# Substitutions in a nanobody against a GntR family regulator

The surface this nanobody covers belongs to a GntR family transcriptional regulator from Actinomycetota. It combines an exposed strand, neighboring loops and a helix face, with hydrophobic side chains bordered by acidic ones.

Target sequence: MNGGVVEIVLSNSSGVPLYEQITSQIRAAILTGQLPEGAPLVSLRQLARDLQVSLITVTRAYNDLAAEELITNVPGKGSYVLPVNRAAAQASARATVRDQLTRTVSTAHTAGLALSDVRDLLEEVWNENQRG

Starting nanobody: QVQLVESGGGSVQAGGSLRLSCAASGSISNIDTLGWYRQAPGKQRELVAAIDSDGTTKYADFVKGRFTISRDNAKNTVYLQMNSLKPEDTAVYYCKAKHKLEETQHMALVYWGQGTQVTVSS

Co-folded model of the target and the binder:
């Protein structure tokens, strides 16, 4: 098992906001151990420059990760991966997914979609997003 | 925002040649690795060739000897010369760029192009 480099892949065409693309990939890397406890993240300024995105975008992503207790932002020093509480991190992710599903169900209800329609969509999205 | 644009795809008879180009827009002074991948319908994307900033190349076993990767750092462009094409080379070819972050050995940025179709007829 090689301690790999975490590859951040951004897409302007995915329909997903850039800060969420950054957040989700770093979260996954922390939870899988690709980014080990205590690892420094690249600085906000360097990442914003290298991705050619706003500092606000990167700051939003790092603040979201800190709110999930996955990293700590140390003013003047940088951001670092926290000791992994995998159960707590998974519980937080579950809550986030539930919240997102609540909003999805509200939209579906307003549009007149049946539960079966939403289940079909969920399965389609799940299969399209399976990790290889 | 960095964008990669592929060109040079098309249709060719078996045994023919094509030259793919991939130009990076934007300022990418620290691209470590440029490469080509391909994906046929219903198959996973697979490495074809990659080239590092120092010129070190890597080829998949199935294309070694037929394809040559090169890069022009001044133009931020990578090329794939494809000779002796076979029908099984038919796929969408994607350019990939990898940029390592100097402040950490744990993270890199990866960019993909949108792809260019290569079709090889029997």
């Amino acid at each position: 098992m090689n301690g790999g480099v975490v590859e951040i892949v951004l897409s302007n065409s995915s329909g997903v906001p850039l800060y969420e693309q950054i957040t989700s990939q770093i979260r996954a890397a922390i939870l899988t151990g690709q980014l080990p406890e205590g690892a420094p993240l690249v600085s906000l300024r360097q990442l914003a420059r290298d991705l050619q995105v706003s500092l606000i975008t990167v700051t939003r992503a790092y603040n979201d990760l800190a709110a999930e207790e996955l990293i700590t932002n140390v003013p003047g020093k940088g951001s670092y991966v926290l000791p992994v509480n995998r159960a707590a991190a998974q519980a937080s992710a579950r809550a986030t997914v539930r919240d997102q599903l609540t909003r999805t169900v509200s939209t579906a209800h307003t549009a007149g979609l049946a539960l079966s329609d939403v289940r079909d969509l969920l399965e389609e999205v799940w299969n399209e997003n399976q990790r290889g | 925002q960095v964008q990669l644009v592929e060109s040079g795809g098309g249709s060719v008879q078996a045994g023919g040649s094509l030259r793919l180009s991939c130009a990076a827009s934007g300022s990418i002074s620290n691209i470590d690795t440029l490469g080509w991948y391909r994906q046929a319908p219903g198959k996973q994307r697979e490495l074809v060739a990659a080239i590092d900033s120092d010129g070190t190349t890597k080829y998949a076993d199935f294309v070694k000897g037929r394809f040559t990767i090169s890069r022009d750092n001044a133009k931020n462009t990578v090329y794939l010369q494809m000779n002796s094409l076979k029908p099984e080379d038919t796929a969408v070819y994607y350019c990939k760029a990898k940029h390592k972050l100097e402040e950490t050995q744990h993270m890199a940025l990866v960019y993909w192009g949108q792809g260019t179709q290569v079709t090889v007829s029997s």

None of these binders has been made or assayed; all structures and outcomes are predictions. Numbering is sequential along each chain and follows no antibody scheme.

The binder engages mainly through CDR3, its third hypervariable loop. Its His106, Ala108 and Val110 pair backbone to backbone with target Val6 and Ile8, while its Met107 and Leu109 lie against largely hydrophobic surface. Binder Lys96 and Lys98 form salt bridges with target Glu7. All substitutions are in the binder, each trial starting from the best design so far.

## Trial 1: methionine 107 to glycine

Glycine at 107 scores below the starting design. Binder Met107 touches target Ile8, Ile26, Leu41 and Val42. The variant cannot be placed reliably, but losing a hydrophobic side chain and loosening the backbone are plausible costs.

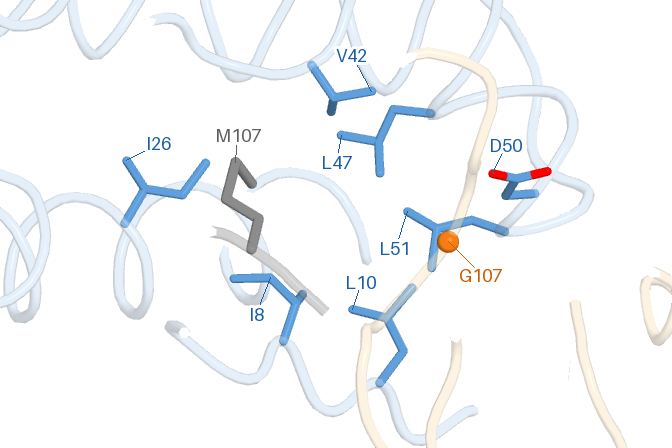
Methionine 107 (gray) to glycine (orange), overlaid on the earlier pose, with target residues including Ile8, Ile26 and Val42 in blue. These views use one predicted model apiece and draw its polar contacts as dashes; the text follows the consensus of the predictions, so the two can differ.

## Trial 2: methionine 107 to valine

Valine at 107 is also computed to be unfavorable, so methionine stays. Valine is hydrophobic but may be too short for this site, though there is no dependable pose to confirm that.

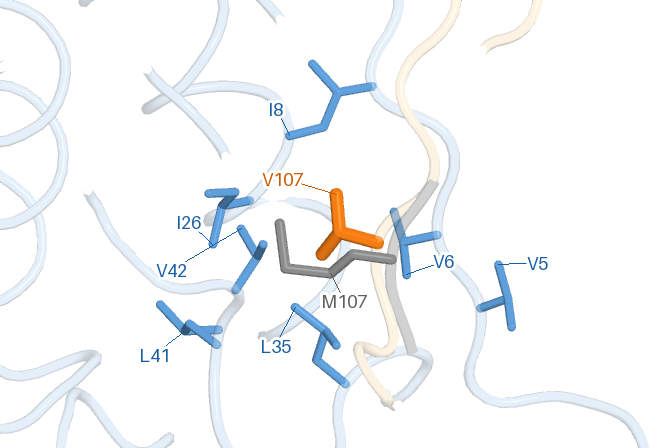
Methionine 107 to valine, with target Ile8, Ile26, Leu35 and Leu41.

## Trial 3: leucine 109 to alanine

With alanine at 109, the design scores below the start. Binder Leu109 rests against target Ile8, Leu47, Asp50 and Leu51, spanning strand and helix. A methyl group probably cannot fill that space, although the variant's placement is uncertain.

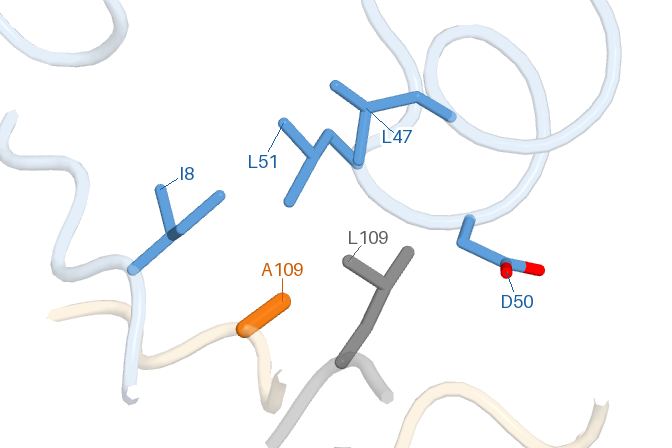
Leucine 109 to alanine, with target Ile8, Leu47, Asp50 and Leu51.

## Trial 4: serine 27 to aspartate, alanine 108 to tyrosine

Aspartate at 27 with tyrosine at 108 is computed to be unfavorable. Binder Ser27, in CDR1, grazes target Gln52, while binder Ala108 pairs with the target strand. Added charge or crowding at the strand could be responsible; no trustworthy pose helps distinguish them.

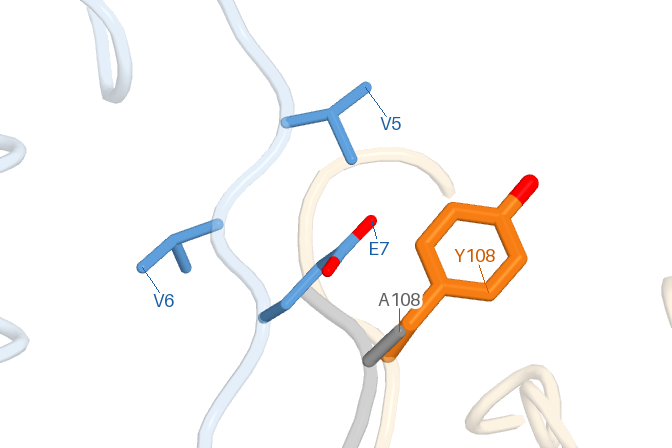
Alanine 108 to tyrosine, with target Val5, Val6 and Glu7.

## Trial 5: glutamate 103 to threonine, methionine 107 to alanine, valine 110 to leucine

These three substitutions together score below the start. Binder Glu103 hydrogen-bonds to target Ser43, and binder Val110 lies over target Glu7 and Val9. The new contacts are unresolved. Shortening residue 107 echoes the earlier losses, but any of the three could contribute.

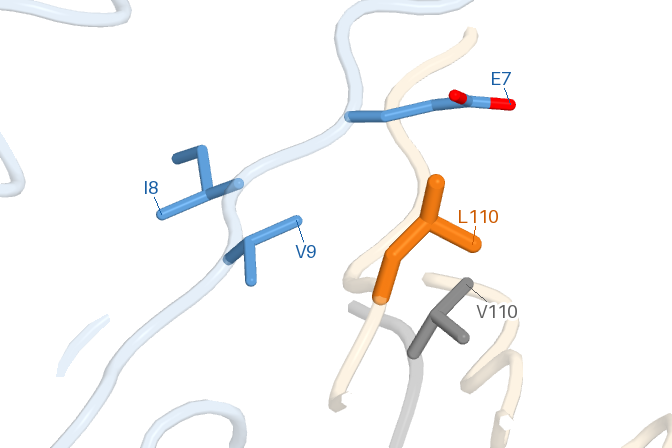
Valine 110 to leucine, with target Glu7, Ile8 and Val9.

## Trial 6: leucine 101 to glycine, valine 110 to isoleucine

Glycine at 101 with isoleucine at 110 scores below the start, which remains the best design so far. Glycine removes a side chain that meets target Val42 and Asp50, whereas isoleucine preserves valine's strand-friendly branching. Glycine seems the likelier cause, but neither is isolated and the pose is uncertain.

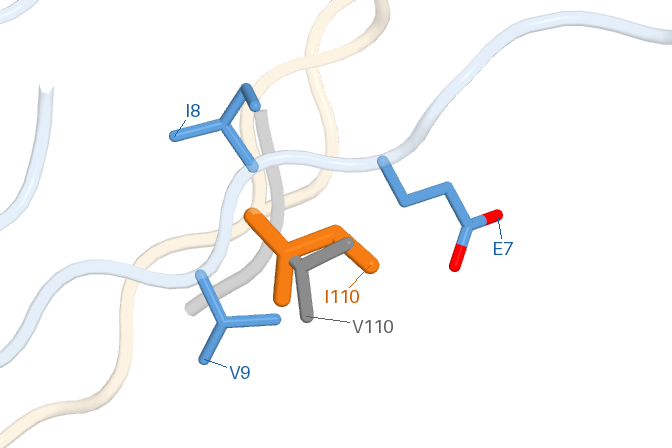
Valine 110 to isoleucine, with target Glu7, Ile8 and Val9.

## Trial 7: leucine 109 to phenylalanine

Phenylalanine at 109 scores above the start and is carried forward. The ring keeps leucine's contacts with target Ile8, Leu47 and Leu51, and exchanges Asp50 for Leu10. Fuller hydrophobic packing probably explains the gain, which comes despite the loss of binder Lys98's salt bridge and of hydrogen bonds to target Asp50 and Ser43.

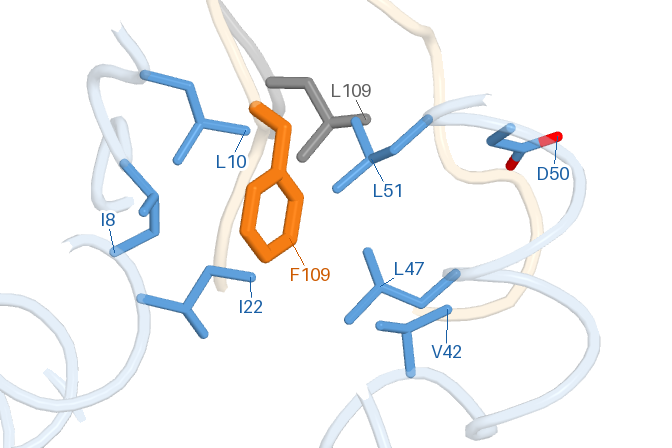
Leucine 109 to phenylalanine, with target Ile8, Leu10, Leu47 and Leu51.

## Trial 8: histidine 106 to tyrosine

Tyrosine at 106 scores about level with the best design so far and is not kept. Like histidine, it pairs with the backbone of target Val6 and touches target Leu35, Pro36 and Ala39. It also reaches target Pro40, with no evident benefit.

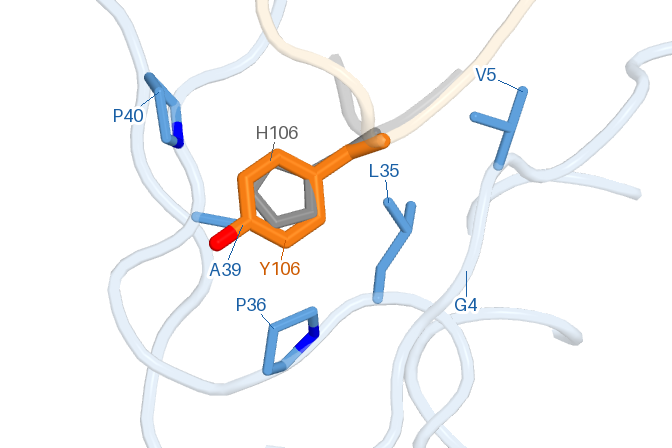
Histidine 106 to tyrosine, with target Leu35, Pro36, Ala39 and Pro40.

## Trial 9: leucine 101 to phenylalanine, histidine 106 to tyrosine, methionine 107 to isoleucine

This combination is computed to be favorable, and all three substitutions are kept. Binder Leu101 at this stage touches only target Asp50; phenylalanine adds target Val42, Gln46, Leu47 and Leu51. Binder Tyr106 again reaches target Pro40, while binder Ile107 retains only target Leu35 from methionine's broad set of neighbors. The binder's N-terminus also gains contact with target Leu18 and Gln52.

The ring at 101, covering the helix face, is a plausible source of the gain, but it is never introduced alone.

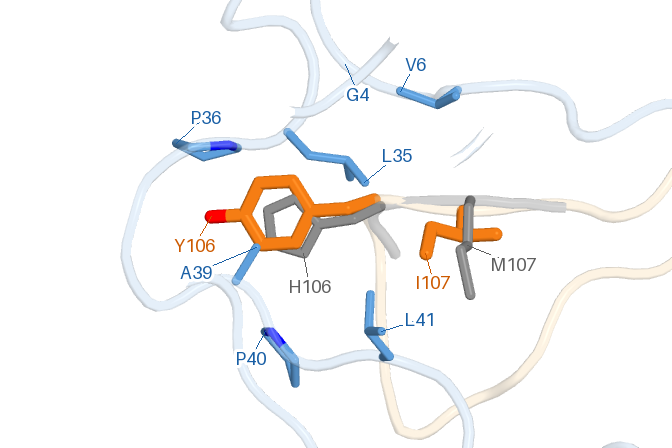
Histidine 106 to tyrosine and methionine 107 to isoleucine, with target Val6, Leu35 and Pro40.

## Trial 10: valine 110 to aspartate, tyrosine 111 to asparagine

Aspartate at 110 with asparagine at 111 scores far below the best design so far. Binder Val110 pairs with the backbone of target Ile8 and Leu10, and binder Tyr111 covers target Leu10 and Leu51. No reliable pose emerges. The polar replacements likely give up hydrophobic packing, and aspartate may repel target Glu7.

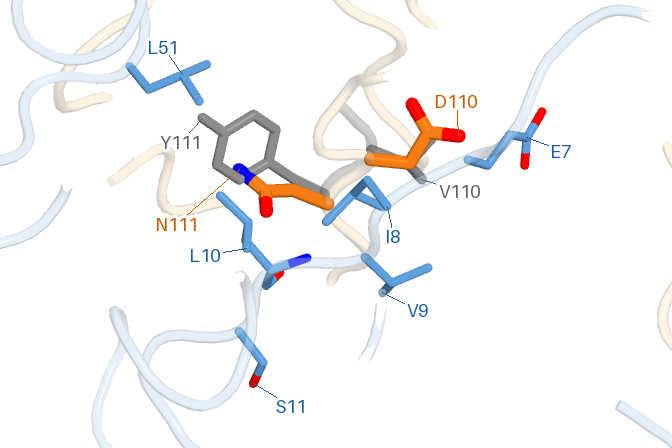
Valine 110 to aspartate and tyrosine 111 to asparagine, overlaid on the earlier pose, with target Glu7, Leu10 and Leu51.

## Trial 11: phenylalanine 101 to leucine, isoleucine 107 to leucine

Leucine at both positions is computed to be unfavorable. Binder Leu101 makes no lasting contact, and binder Thr104 loses its hydrogen bond to target Pro40. Binder Leu107 adds target Val6, Ile8 and Ile26, so broader contact there apparently does not make up for the losses elsewhere.

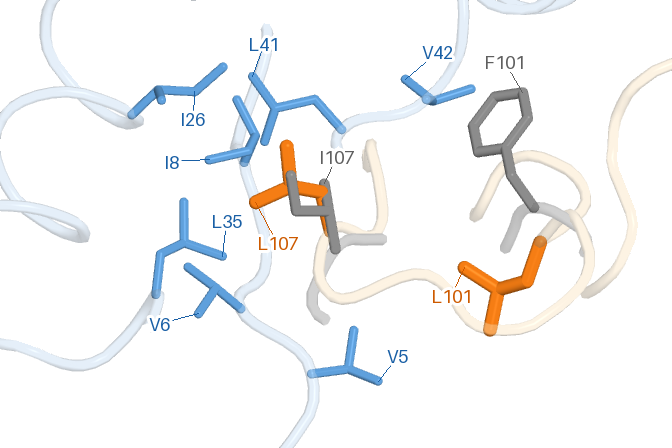
Isoleucine 107 to leucine and phenylalanine 101 to leucine, with target Ile8, Ile26 and Val42.

## Trial 12: histidine 99 to leucine, phenylalanine 101 to leucine, phenylalanine 109 to isoleucine

The triple variant scores far below the best design so far. Binder residue 99 lets go of target Asp50, which becomes binder Leu101's only partner. Binder Ile109 keeps target Ile8 and Leu10 but loses Leu47 and Leu51. Uncovering the helix is a likely cost.

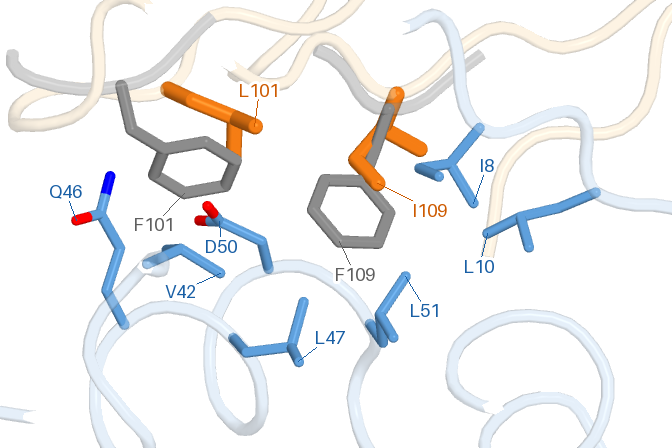
Phenylalanine 109 to isoleucine and phenylalanine 101 to leucine, with target Ile8, Leu47 and Leu51.

## Trial 13: lysine 98 to arginine, phenylalanine 101 to leucine, phenylalanine 109 to isoleucine

Arginine at 98 with the same two ring replacements is computed to be strongly unfavorable. Binder Arg98 preserves the salt bridge to target Glu7, which lysine again makes in the best design so far. Binder Leu101 leaves the helix for target Val5, and binder Ile109 loses target Leu10. The shared loss of both rings is the simplest explanation.

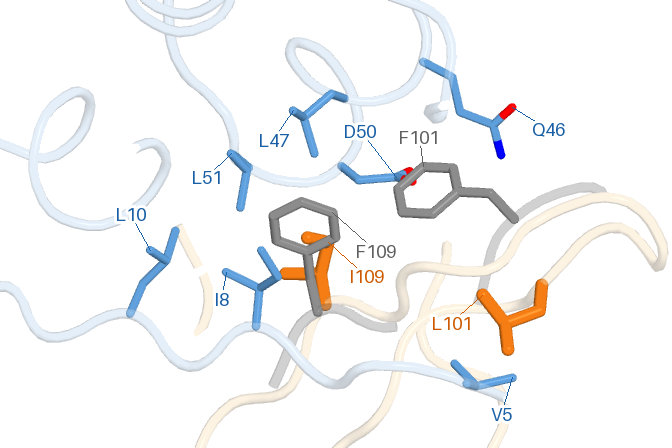
Phenylalanine 109 to isoleucine and phenylalanine 101 to leucine, with target Val5, Leu10 and Leu47.

## Trial 14: phenylalanine 101 to leucine, tyrosine 106 to leucine, phenylalanine 109 to isoleucine

Without these three rings, the variant scores far below the best design so far. Binder Leu101 touches only target Val42, and binder Leu106 keeps its backbone pairing but packs against target Leu35 alone. Binder Ile109 retains all of phenylalanine's partners, although touching the same residues need not mean filling the space equally well.

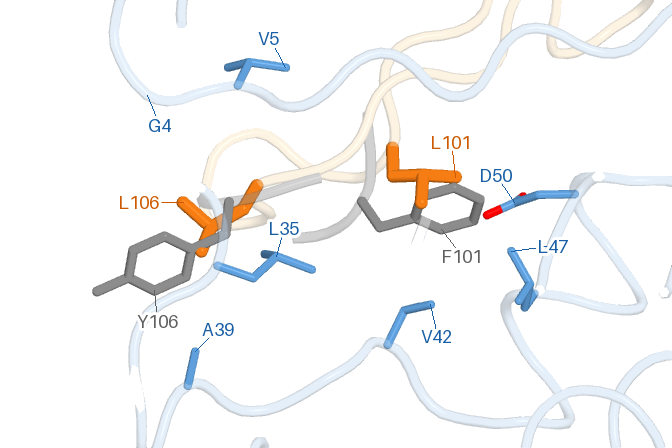
Tyrosine 106 to leucine and phenylalanine 101 to leucine, with target Leu35, Ala39 and Val42.

## Trial 15: serine 27 to threonine

Threonine at 27 is computed to be roughly neutral, and serine stays. Serine only brushes target Gln52 and threonine makes no persistent contact, consistent with a peripheral position that tolerates an extra methyl group.

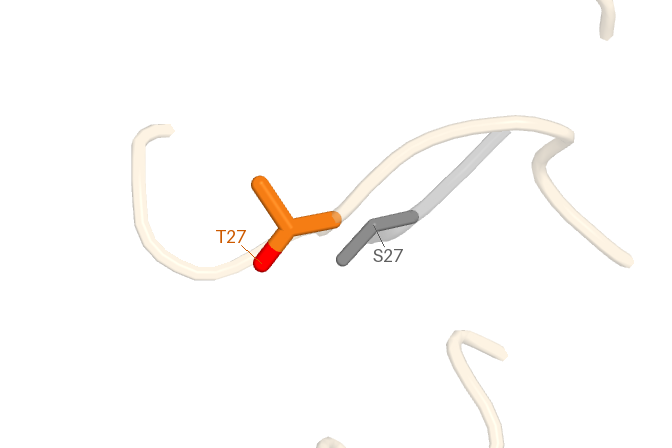
Serine 27 to threonine, with no target residue near enough to draw.

## Trial 16: lysine 98 to threonine, histidine 99 to leucine

Threonine at 98 with leucine at 99 scores above the best design so far, and both are kept. Binder Thr98 gives up the salt bridge to target Glu7 without finding another partner, while binder Leu99 touches target Asp50 as histidine does. Binder Phe101 also loses target Leu51. The contacts do not explain this gain.

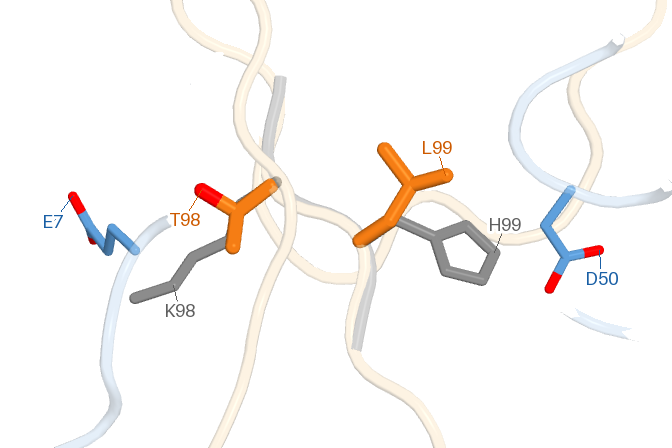
Histidine 99 to leucine and lysine 98 to threonine, with target Glu7 and Asp50.

## Trial 17: tyrosine 106 to threonine, phenylalanine 109 to leucine, valine 110 to proline

Together, these substitutions are computed to be strongly unfavorable and are dropped. The variant's placement is unreliable, but proline lacks the amide hydrogen needed for full pairing with the target strand. Removing the rings beside target Pro36 and Leu47 may add to the cost.

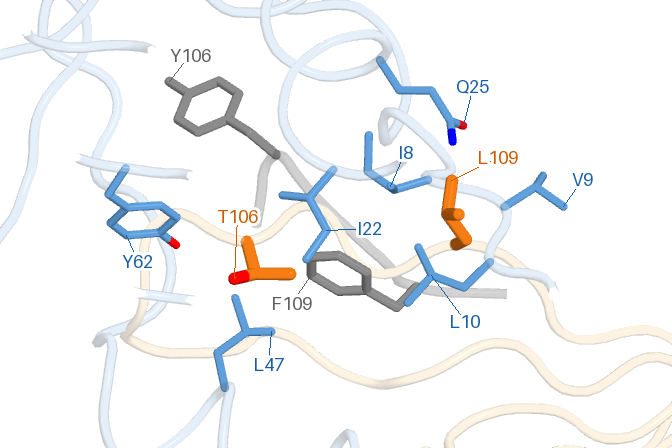
Phenylalanine 109 to leucine and tyrosine 106 to threonine, overlaid on the earlier pose, with target Ile8, Leu10 and Leu47.

## The resulting design

The best design overall comes from trial 16 and scores far above the start. Its new residues are Thr98, Leu99, Phe101, Tyr106, Ile107 and Phe109, and its interface is predicted with moderate confidence.

Final nanobody: QVQLVESGGGSVQAGGSLRLSCAASGSISNIDTLGWYRQAPGKQRELVAAIDSDGTTKYADFVKGRFTISRDNAKNTVYLQMNSLKPEDTAVYYCKATLKFEETQYIAFVYWGQGTQVTVSS

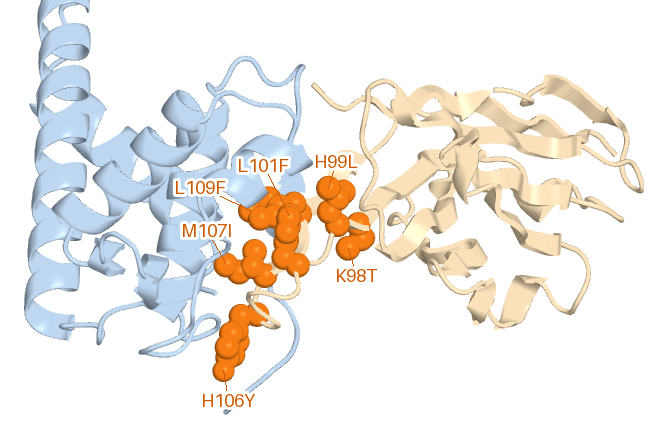
The whole final complex, with the target pale blue, the binder pale orange and the side chains that differ from the start as orange spheres.

## What this target wants from a binder

The predictions favor a CDR3 that pairs with the target strand through binder positions 106, 108 and 110 while covering the adjacent hydrophobic surface. Phenylalanine at binder 109, against target Ile8, Leu10, Leu47 and Leu51, has the clearest support. Phenylalanine at binder 101, over target Val42 and the helix, is also favored, though only on evidence from combined substitutions.

Elsewhere in the binder, the better designs carry methionine or isoleucine at 107, alanine at 108, valine at 110 and tyrosine at 111. Histidine and tyrosine serve about equally at 106. Threonine at 98 and leucine at 99 are favored as a pair, so the salt bridge from 98 appears dispensable.

The predictions disfavor small side chains at binder 107 and 109. The largest losses come from combinations that replace both phenylalanines with aliphatic residues, put small polar residues at 110 and 111, or introduce proline into the paired strand.